Target, an EAL domain-containing protein (possibly just one domain of it) from an unclassified Clostridioides: MKNKVYSLEMMWELKASINDNFQRFSLRFQPQVDTQSHKIIGVEALLRWTNQKGEAISPLEFIPILEENDMINDVGAWVLRMALRTCGDWIDYNPLFTVSVNISAVQILEETFIEDVIKIISEENFPQ

Starting binder, a nanobody (VHH) of 112 residues: EVQLVESGGGLVQAGGSLRLSCVASGITSRLKAMAWYRQPPGNERDWVATIFFEDPDYADSVKGRFTVSRDNAKNTLYLQMNSLEPEDTATYYCWDNRRDIWGQGTLVTVSS

Here is the predicted structure of the unmutated complex.
Amino acid sequence: MKNKVYSLEMMWELKASINDNFQRFSLRFQPQVDTQSHKIIGVEALLRWTNQKGEAISPLEFIPILEENDMINDVGAWVLRMALRTCGDWIDYNPLFTVSVNISAVQILEETFIEDVIKIISEENFPQ
Amino acid sequence: EVQLVESGGGLVQAGGSLRLSCVASGITSRLKAMAWYRQPPGNERDWVATIFFEDPDYADSVKGRFTVSRDNAKNTLYLQMNSLEPEDTATYYCWDNRRDIWGQGTLVTVSS
């Protein structure tokens, strides 16, 4: 009973965050390092979220809620946009540099996901 | 154009400390990833430390003795080297990961 009530409360907080310009969402970046040279060859964007009490909530806890409630594609698009804004210019210097956003397999299955990715890449790399 | 200039190298006794600086000129945006490498005499260039945004990382051989930091207002990367050992003798190089630009290096010699 309490876990179900807690999940519903968290779902409403997540939805409110998304609707308020993704407040309380943030990214942490993990460098991907070549083991021989120790050069950074890519980054992985890691999604973070805090609740209204200021507590950091584990992605293992809140990501399933995003998936179950059709919010994951909006968050995934936001993650991709923010990751490209933060780290995308490395591609200008190293075309093999990677920016990885590995949030959910559900995003890949959504009908519009590929269109969203293409649009975001166009907007962040070639603003018109 | 970004240029990196290291300074602060010299001769120091074992157990001593030394602080290296790397000044980046021509910067139009925040440095995101900077590193220190070193080349011991007669050897290959080895990784020493990286600072990725706010997060440092270190080679096992220097962990706990060396500290990498930076001052964004001065576009300067630092390497504080404590408890120096003769094996730390090398030319130390600053590196900008994003632009793949190296400094000219500064020689550190640790006498036994």
């Amino acid at each position: 009973m309490k876990n179900k009530v807690y999940s519903l409360e968290m779902m409403w907080e997540l939805k409110a965050s998304i609707n308020d310009n993704f407040q309380r969402f943030s990214l942490r970046f993990q460098p991907q390092v070549d083991t021989q040279s120790h050069k950074i060859i890519g980054v992985e964007a890691l999604l973070r979220w805090t609740n209204q009490k200021g507590e950091a909530i584990s992605p293992l806890e809140f990501i399933p809620i995003l998936e179950e409630n059709d919010m994951i594609n909006d968050v995934g698009a936001w993650v991709l946009r923010m990751a490209l804004r933060t780290c995308g210019d490395w591609i200008d210097y190293n075309p093999l540099f990677t920016v990885s956003v590995n949030i959910s397999a559900v995003q890949i299955l959504e009908e519009t996901f590929i269109e969203d990715v293409i649009k975001i890449i166009s907007e962040e790399n070639f603003p018109q | 154009e970004v240029q990196l200039v290291e300074s602060g190298g010299g001769l120091v006794q074992a157990g001593g400390s030394l602080r290296l600086s790397c000044v980046a000129s021509g910067i139009t945006s925040r440095l995101k990833a900077m590193a220190w490498y070193r080349q011991p005499p007669g050897n290959e260039r080895d990784w020493v430390a990286t600072i990725f945004f706010e997060d440092p990382d270190y080679a096992d051989s220097v962990k706990g003795r060396f500290t990498v930091s930076r001052d964004n207002a001065k576009n300067t990367l630092y390497l504080q080297m404590n408890s120096l050992e003769p094996e730390d003798t090398a030319t130390y190089y600053c590196w900008d990961n994003r632009r793949d630009i190296w400094g000219q290096g500064t020689l550190v010699t640790v006498s036994s």

The site on the target combines a helical face (Thr86, Cys87, Asp89, Trp90, Tyr93), strand residues (Arg28 to Pro31, Val43) and a loop (Ser37 to Ile40). Numbering runs sequentially along each chain and follows no antibody scheme. All structures and binding outcomes here are computed, with no measurements behind them.

At the start, the binder's CDR1 meets the helix: Lys32 and Ala33 lie against Trp90, and Lys32 also bonds to Asp89 and the Thr86 backbone. In CDR2, Phe52 covers a hydrophobic patch spanning strands, loop and helix, while Phe53 touches Thr86 and Cys87. In CDR3, Trp95 and Asn97 face the target loop, and Arg98 and Arg99 the helix. Framework residues Tyr37 and Trp47 also reach the loop.

## Variant 1: position 97

Asn97→Val, in CDR3, scores about level with the starting design. Asparagine touches the target's Ile40 and hydrogen-bonds to its backbone. Valine gives up the bond but keeps the Ile40 contact and adds Trp90. Elsewhere, the binder's Tyr37 gains backbone hydrogen bonds to the target loop, while Lys32 loses its salt bridge to Asp89. Gains and losses appear to cancel, and Asn97 stays.

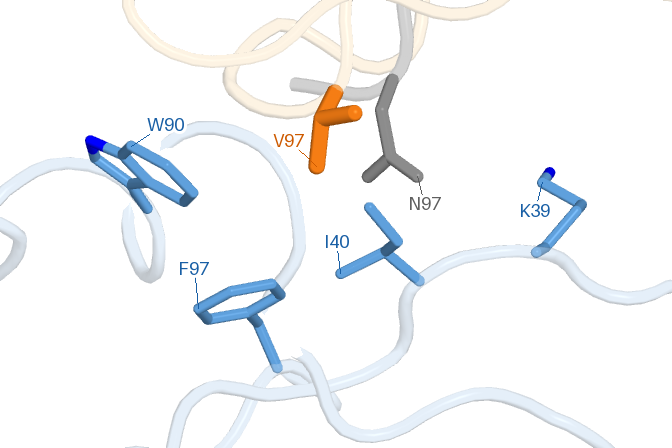
Asn97→Val beside the target's Lys39, Ile40 and Trp90, with the old side chain gray, the new one orange and target residues blue. These views use one predicted model apiece and draw its polar contacts as dashes; the text counts only contacts that most of the models share.

## Variant 2: position 97

Asn97→Tyr underperforms the starting design in silico by a wide margin. The complex can no longer be modelled reliably, so the new contacts are unknown. A plausible reading is that the space beside the target's Ile40 accepts asparagine or valine but not a large ring.

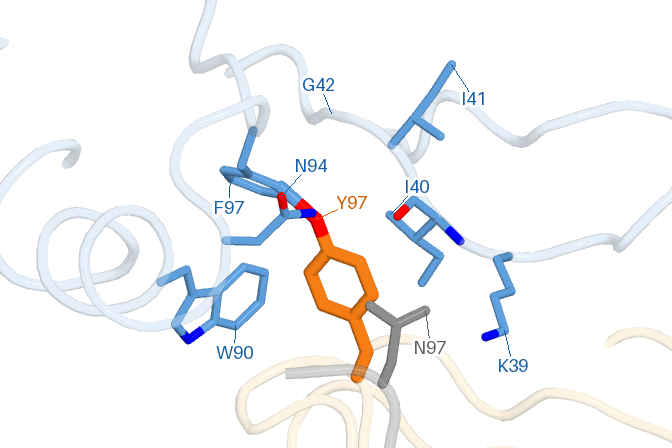
Asn97→Tyr with the target's Lys39, Ile40, Trp90 and Phe97.

## Variant 3: position 33

Ala33→Tyr, in CDR1, is predicted to bind more weakly than the starting design. Alanine's methyl group rests against the target's Trp90, whereas the tyrosine variant has no dependable placement. So close a contact may leave little room for a bigger side chain.

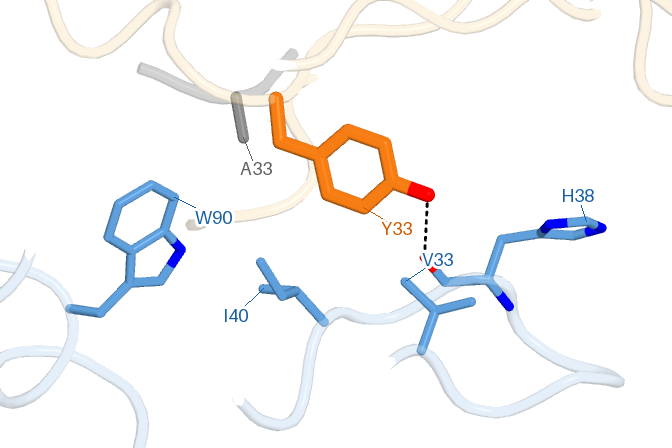
Ala33→Tyr with the target's Val33, His38, Ile40 and Trp90.

## Variant 4: position 55

Asp55→Gly, in CDR2, scores below the starting design. The aspartate only grazes the target's Arg28, and the glycine variant's binding mode is uncertain. Such a faint contact does not readily explain the drop, though glycine may make the loop too flexible.

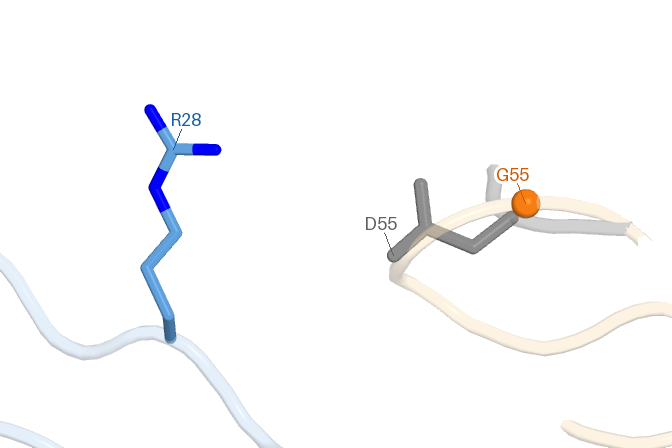
Asp55→Gly next to the target's Arg28.

## Variant 5: positions 95 and 99

Trp95→Arg/Arg99→Asn is predicted to bind far more weakly than the starting design. Originally Trp95 lies along the target's Lys39 and Arg99 against Tyr93; after the substitutions, no trustworthy arrangement emerges. Arginine at 95 would set a positive charge beside a lysine, which may be unfavorable, but the two effects cannot be separated.

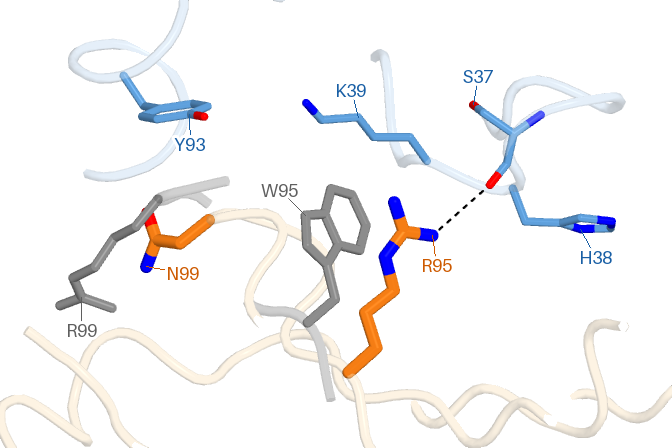
Trp95→Arg/Arg99→Asn with the target's Ser37, His38, Lys39 and Tyr93.

## Variant 6: position 95

Trp95→Tyr outperforms the starting design in silico and becomes the running best. Tyrosine lies against the target's Lys39 as tryptophan does, and either ring suits a lysine's long aliphatic stem and charged tip. The only other contact change is that the binder's Phe53 leaves Cys87. The smaller ring may fit more easily, but the contacts do not account for the gain.

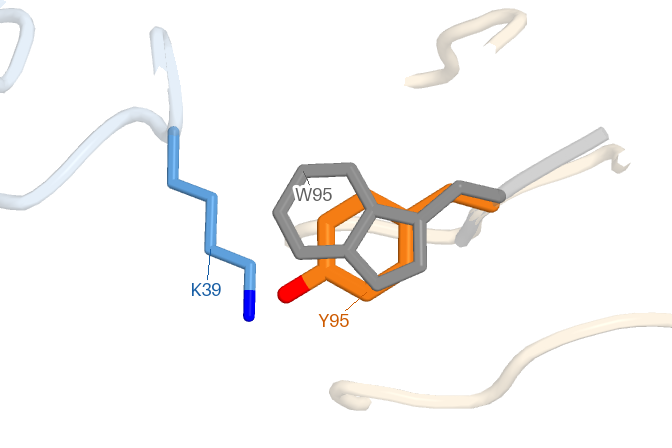
Trp95→Tyr beside the target's Lys39.

## Variant 7: positions 52 and 95

Phe52→Glu/Tyr95→His scores far below the running best. The binder's Phe52 normally covers the target's Phe29, Pro31, Ile40, Val43 and Trp90, while Tyr95 meets Lys39. This variant cannot be positioned with any certainty. Burying a carboxylate among hydrophobic side chains is probably costly, although the histidine may share the blame.

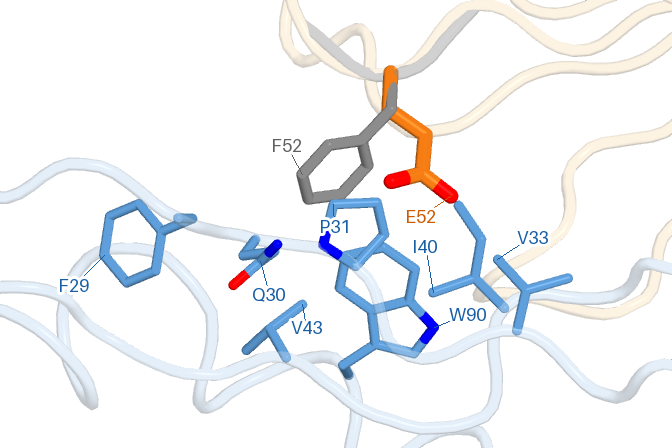
Phe52→Glu, with the variant laid onto the earlier design's pose, among the target's Phe29, Pro31, Ile40, Val43 and Trp90.

## Variant 8: positions 52 and 53

Phe52→Met/Phe53→Ser performs much like the running best in silico and is not carried forward. Methionine covers most of the same target patch, losing Trp90 and adding Gln30. Serine makes no lasting contact where Phe53 touches Phe29 and Thr86, and the binder's Lys32 loses its hydrogen bond to the Thr86 backbone. A flexible hydrophobic chain seems adequate at 52, though the substitutions could be offsetting each other.

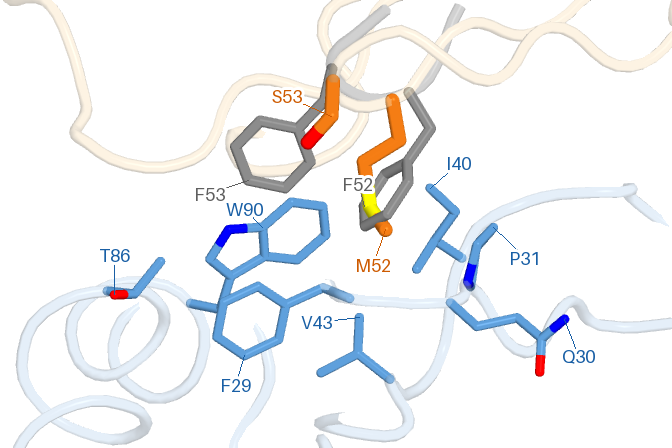
Phe52→Met/Phe53→Ser with the target's Phe29, Gln30, Pro31, Ile40, Val43, Thr86 and Trp90.

## Variant 9: position 100

Asp100→Gly, in CDR3, leaves predicted binding about unchanged, so the running best stands. The aspartate forms a salt bridge with the target's Lys39, and glycine has no persistent contact. The binder's Arg98 also loses its packing against Asp89. The bridge seems to contribute little, as is common for ion pairs that compete with water.

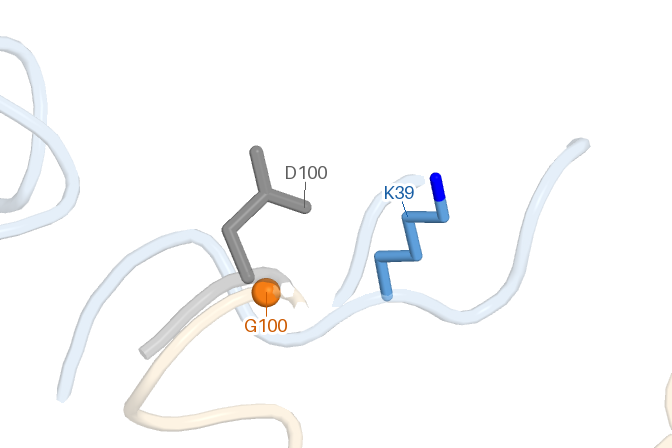
Asp100→Gly near the target's Lys39.

## Variant 10: positions 52 and 98

Phe52→Pro/Arg98→Asn underperforms the running best in silico. Of the target's hydrophobic patch, proline reaches only Pro31. Asparagine keeps Trp90 but loses arginine's contact with Tyr93 and its salt bridge to Asp89. The binder's Phe53 picks up Val43 and its Glu54 pairs with Arg28, apparently without making up the difference. Either shortened side chain could be responsible.

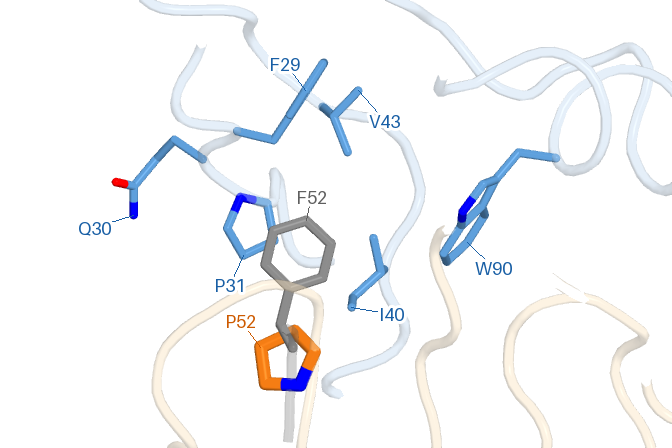
Phe52→Pro with the target's Phe29, Pro31, Ile40, Val43 and Trp90.

## Variant 11: position 52

Phe52→Val is predicted to bind more weakly than the running best. Like proline, valine touches only the target's Pro31, leaving Phe29, Ile40, Val43 and Trp90 out of reach. This single substitution suggests that hydrophobic character is not enough here and the side chain also needs length.

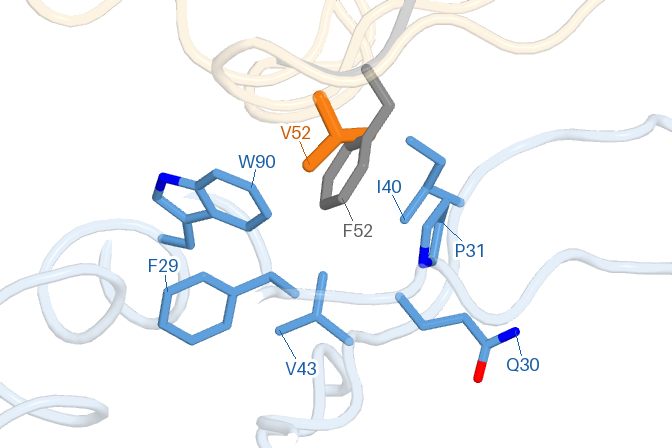
Phe52→Val among the target's Phe29, Pro31, Ile40, Val43 and Trp90.

## Variant 12: position 53

Phe53→His scores on a par with the running best and is not kept. Histidine fails to hold the contacts with the target's Phe29 and Thr86. The binder's Leu31 instead meets Phe29 and forms a backbone hydrogen bond to Trp90, while Lys32 loses its bond to Thr86 and Phe52 leaves Trp90. Neighboring residues seem able to compensate for the phenyl ring at 53.

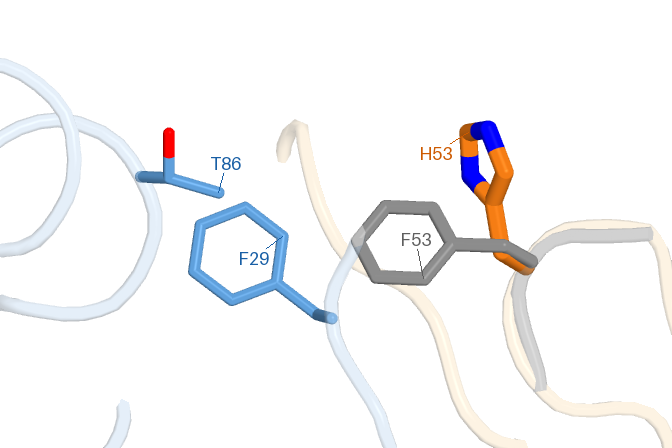
Phe53→His beside the target's Phe29 and Thr86.

## Variant 13: position 52

With Phe52→Arg, the design scores far below the running best. No credible complex is obtained once arginine replaces the ring on the target's hydrophobic patch. Arginine has ample length, so the likely problem is its bulky charged end, which would lack a partner among those nonpolar side chains.

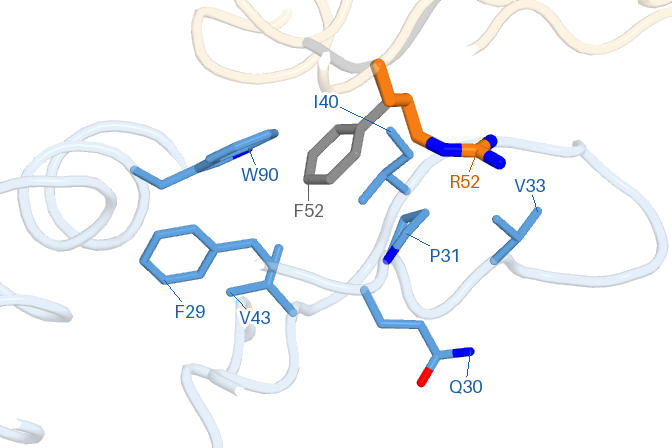
Phe52→Arg, with the variant laid onto the earlier design's pose, among the target's Phe29, Pro31, Ile40, Val43 and Trp90.

## Variant 14: position 55

Asp55→Tyr is predicted to bind about as tightly as the running best, which is retained. Where aspartate just brushes the target's Arg28, tyrosine lies against it and forms a hydrogen bond. The added contact brings no clear benefit. Since a neutral residue is tolerated, lost charge alone is unlikely to explain the earlier glycine result.

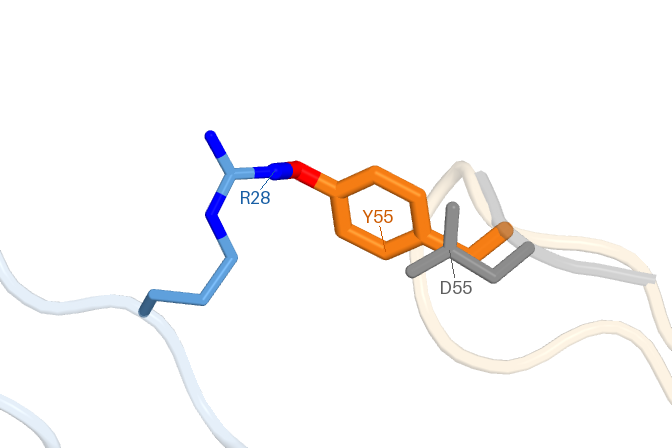
Asp55→Tyr next to the target's Arg28.

## Variant 15: positions 97 and 98

Asn97→Asp/Arg98→Gln is predicted to bind more tightly than the running best and replaces it, with Tyr95 retained. Aspartate keeps the contact and backbone hydrogen bond with the target's Ile40 and also touches Lys39. Glutamine exchanges the salt bridge to Asp89 for a hydrogen bond while staying against Trp90 and Tyr93. The binder's Phe53 regains Cys87. A more negative CDR3 may suit the nearby lysine, but neither substitution can be credited alone.

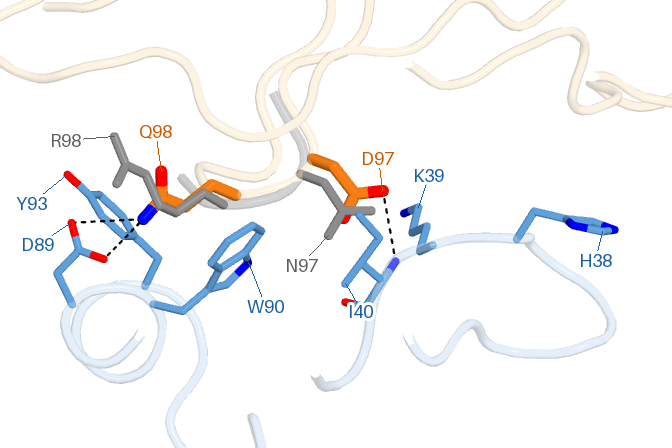
Asn97→Asp/Arg98→Gln with the target's Lys39, Ile40, Asp89, Trp90 and Tyr93.

## Variant 16: position 52

Phe52→Leu scores above the running best and takes its place, joining Tyr95, Asp97 and Gln98. Leucine keeps the target's Phe29, Pro31 and Trp90 but gives up Ile40 and Val43, so the contacts alone do not explain the improvement. It reaches farther than valine and may sit more comfortably than a rigid aromatic ring.

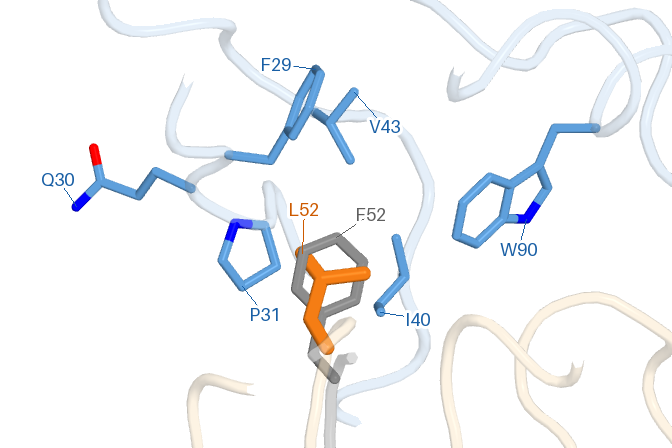
Phe52→Leu among the target's Phe29, Pro31, Ile40, Val43 and Trp90.

## Variant 17: position 98

Gln98→Trp underperforms the running best in silico. Tryptophan preserves a hydrogen bond to the target's Asp89 and the contacts with Trp90 and Tyr93. It also presses against Cys87 and Asp89 and gains a backbone hydrogen bond with Trp90. However, the binder's Lys32 loses its contact with Trp90, so the large ring may be crowding a useful neighbor off the helix.

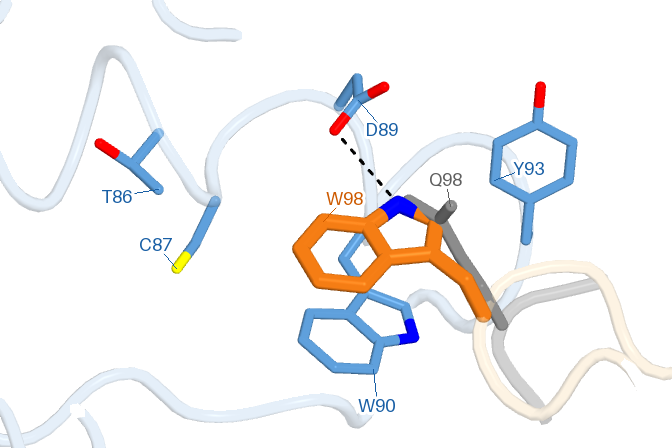
Gln98→Trp with the target's Thr86, Cys87, Asp89, Trp90 and Tyr93.

## Variant 18: position 50

Thr50→Met, in CDR2, roughly matches the running best in silico and is left out. Threonine is at the edge of contact with the target's Ile40, whereas methionine extends to Pro31. At the same time, the binder's Leu52 loses Trp90. One hydrophobic contact seems to be traded for another.

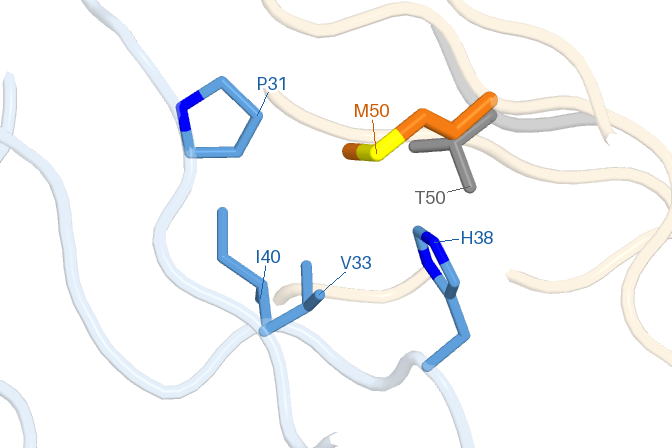
Thr50→Met with the target's Pro31, Val33, His38 and Ile40.

## Variant 19: position 100

Asp100→Leu scores about the same as the running best, which stays in place. The salt bridge to the target's Lys39 disappears, and leucine only skims Tyr93. Together with the glycine variant, this suggests that position 100 matters little to the interface.

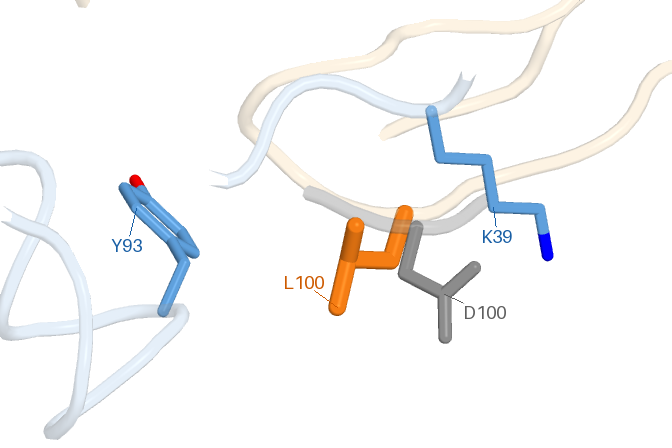
Asp100→Leu with the target's Lys39 and Tyr93.

## The resulting design

The best design overall is variant 16, which carries Phe52→Leu/Trp95→Tyr/Asn97→Asp/Arg98→Gln. It is predicted to bind far more tightly than the starting nanobody, and its interface is modelled with confidence.

Final sequence: EVQLVESGGGLVQAGGSLRLSCVASGITSRLKAMAWYRQPPGNERDWVATILFEDPDYADSVKGRFTVSRDNAKNTLYLQMNSLEPEDTATYYCYDDQRDIWGQGTLVTVSS

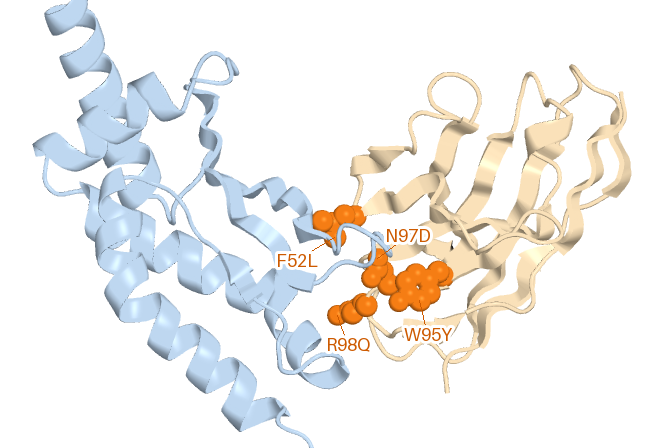
The whole final complex, with the target pale blue, the binder pale orange and the side chains that differ from the start as orange spheres.

## What the target wants from a binder

The predictions favor a hydrophobic side chain of moderate length at binder position 52, against the target's Phe29, Pro31 and Trp90. Leucine does best, phenylalanine is serviceable, and methionine is tolerated alongside Ser53. Variants with short or charged residues here all score lower.

Facing the target's Lys39 and Ile40, the predictions favor tyrosine at 95 and a compact residue at 97, with aspartate hydrogen-bonding to the loop backbone in the best design. Facing the helix, they favor a small residue at 33 and glutamine at 98, which reaches Asp89, Trp90 and Tyr93. The support for Asp97 and Gln98 applies to them as a pair. Binder residues Lys32, Tyr37 and Trp47 also contact the target but are never substituted, and Arg99 changes only with a second position, so their individual worth is unknown.

Positions 50, 53 and 100 accept the substitutions tried with little predicted effect, and 55 accepts tyrosine but not glycine. The predictions argue against large rings at 33, 97 and 98, and less firmly against arginine or histidine at 95. Extra contacts do not by themselves improve predicted binding here; side chains that fit the space without displacing their neighbors appear to matter more.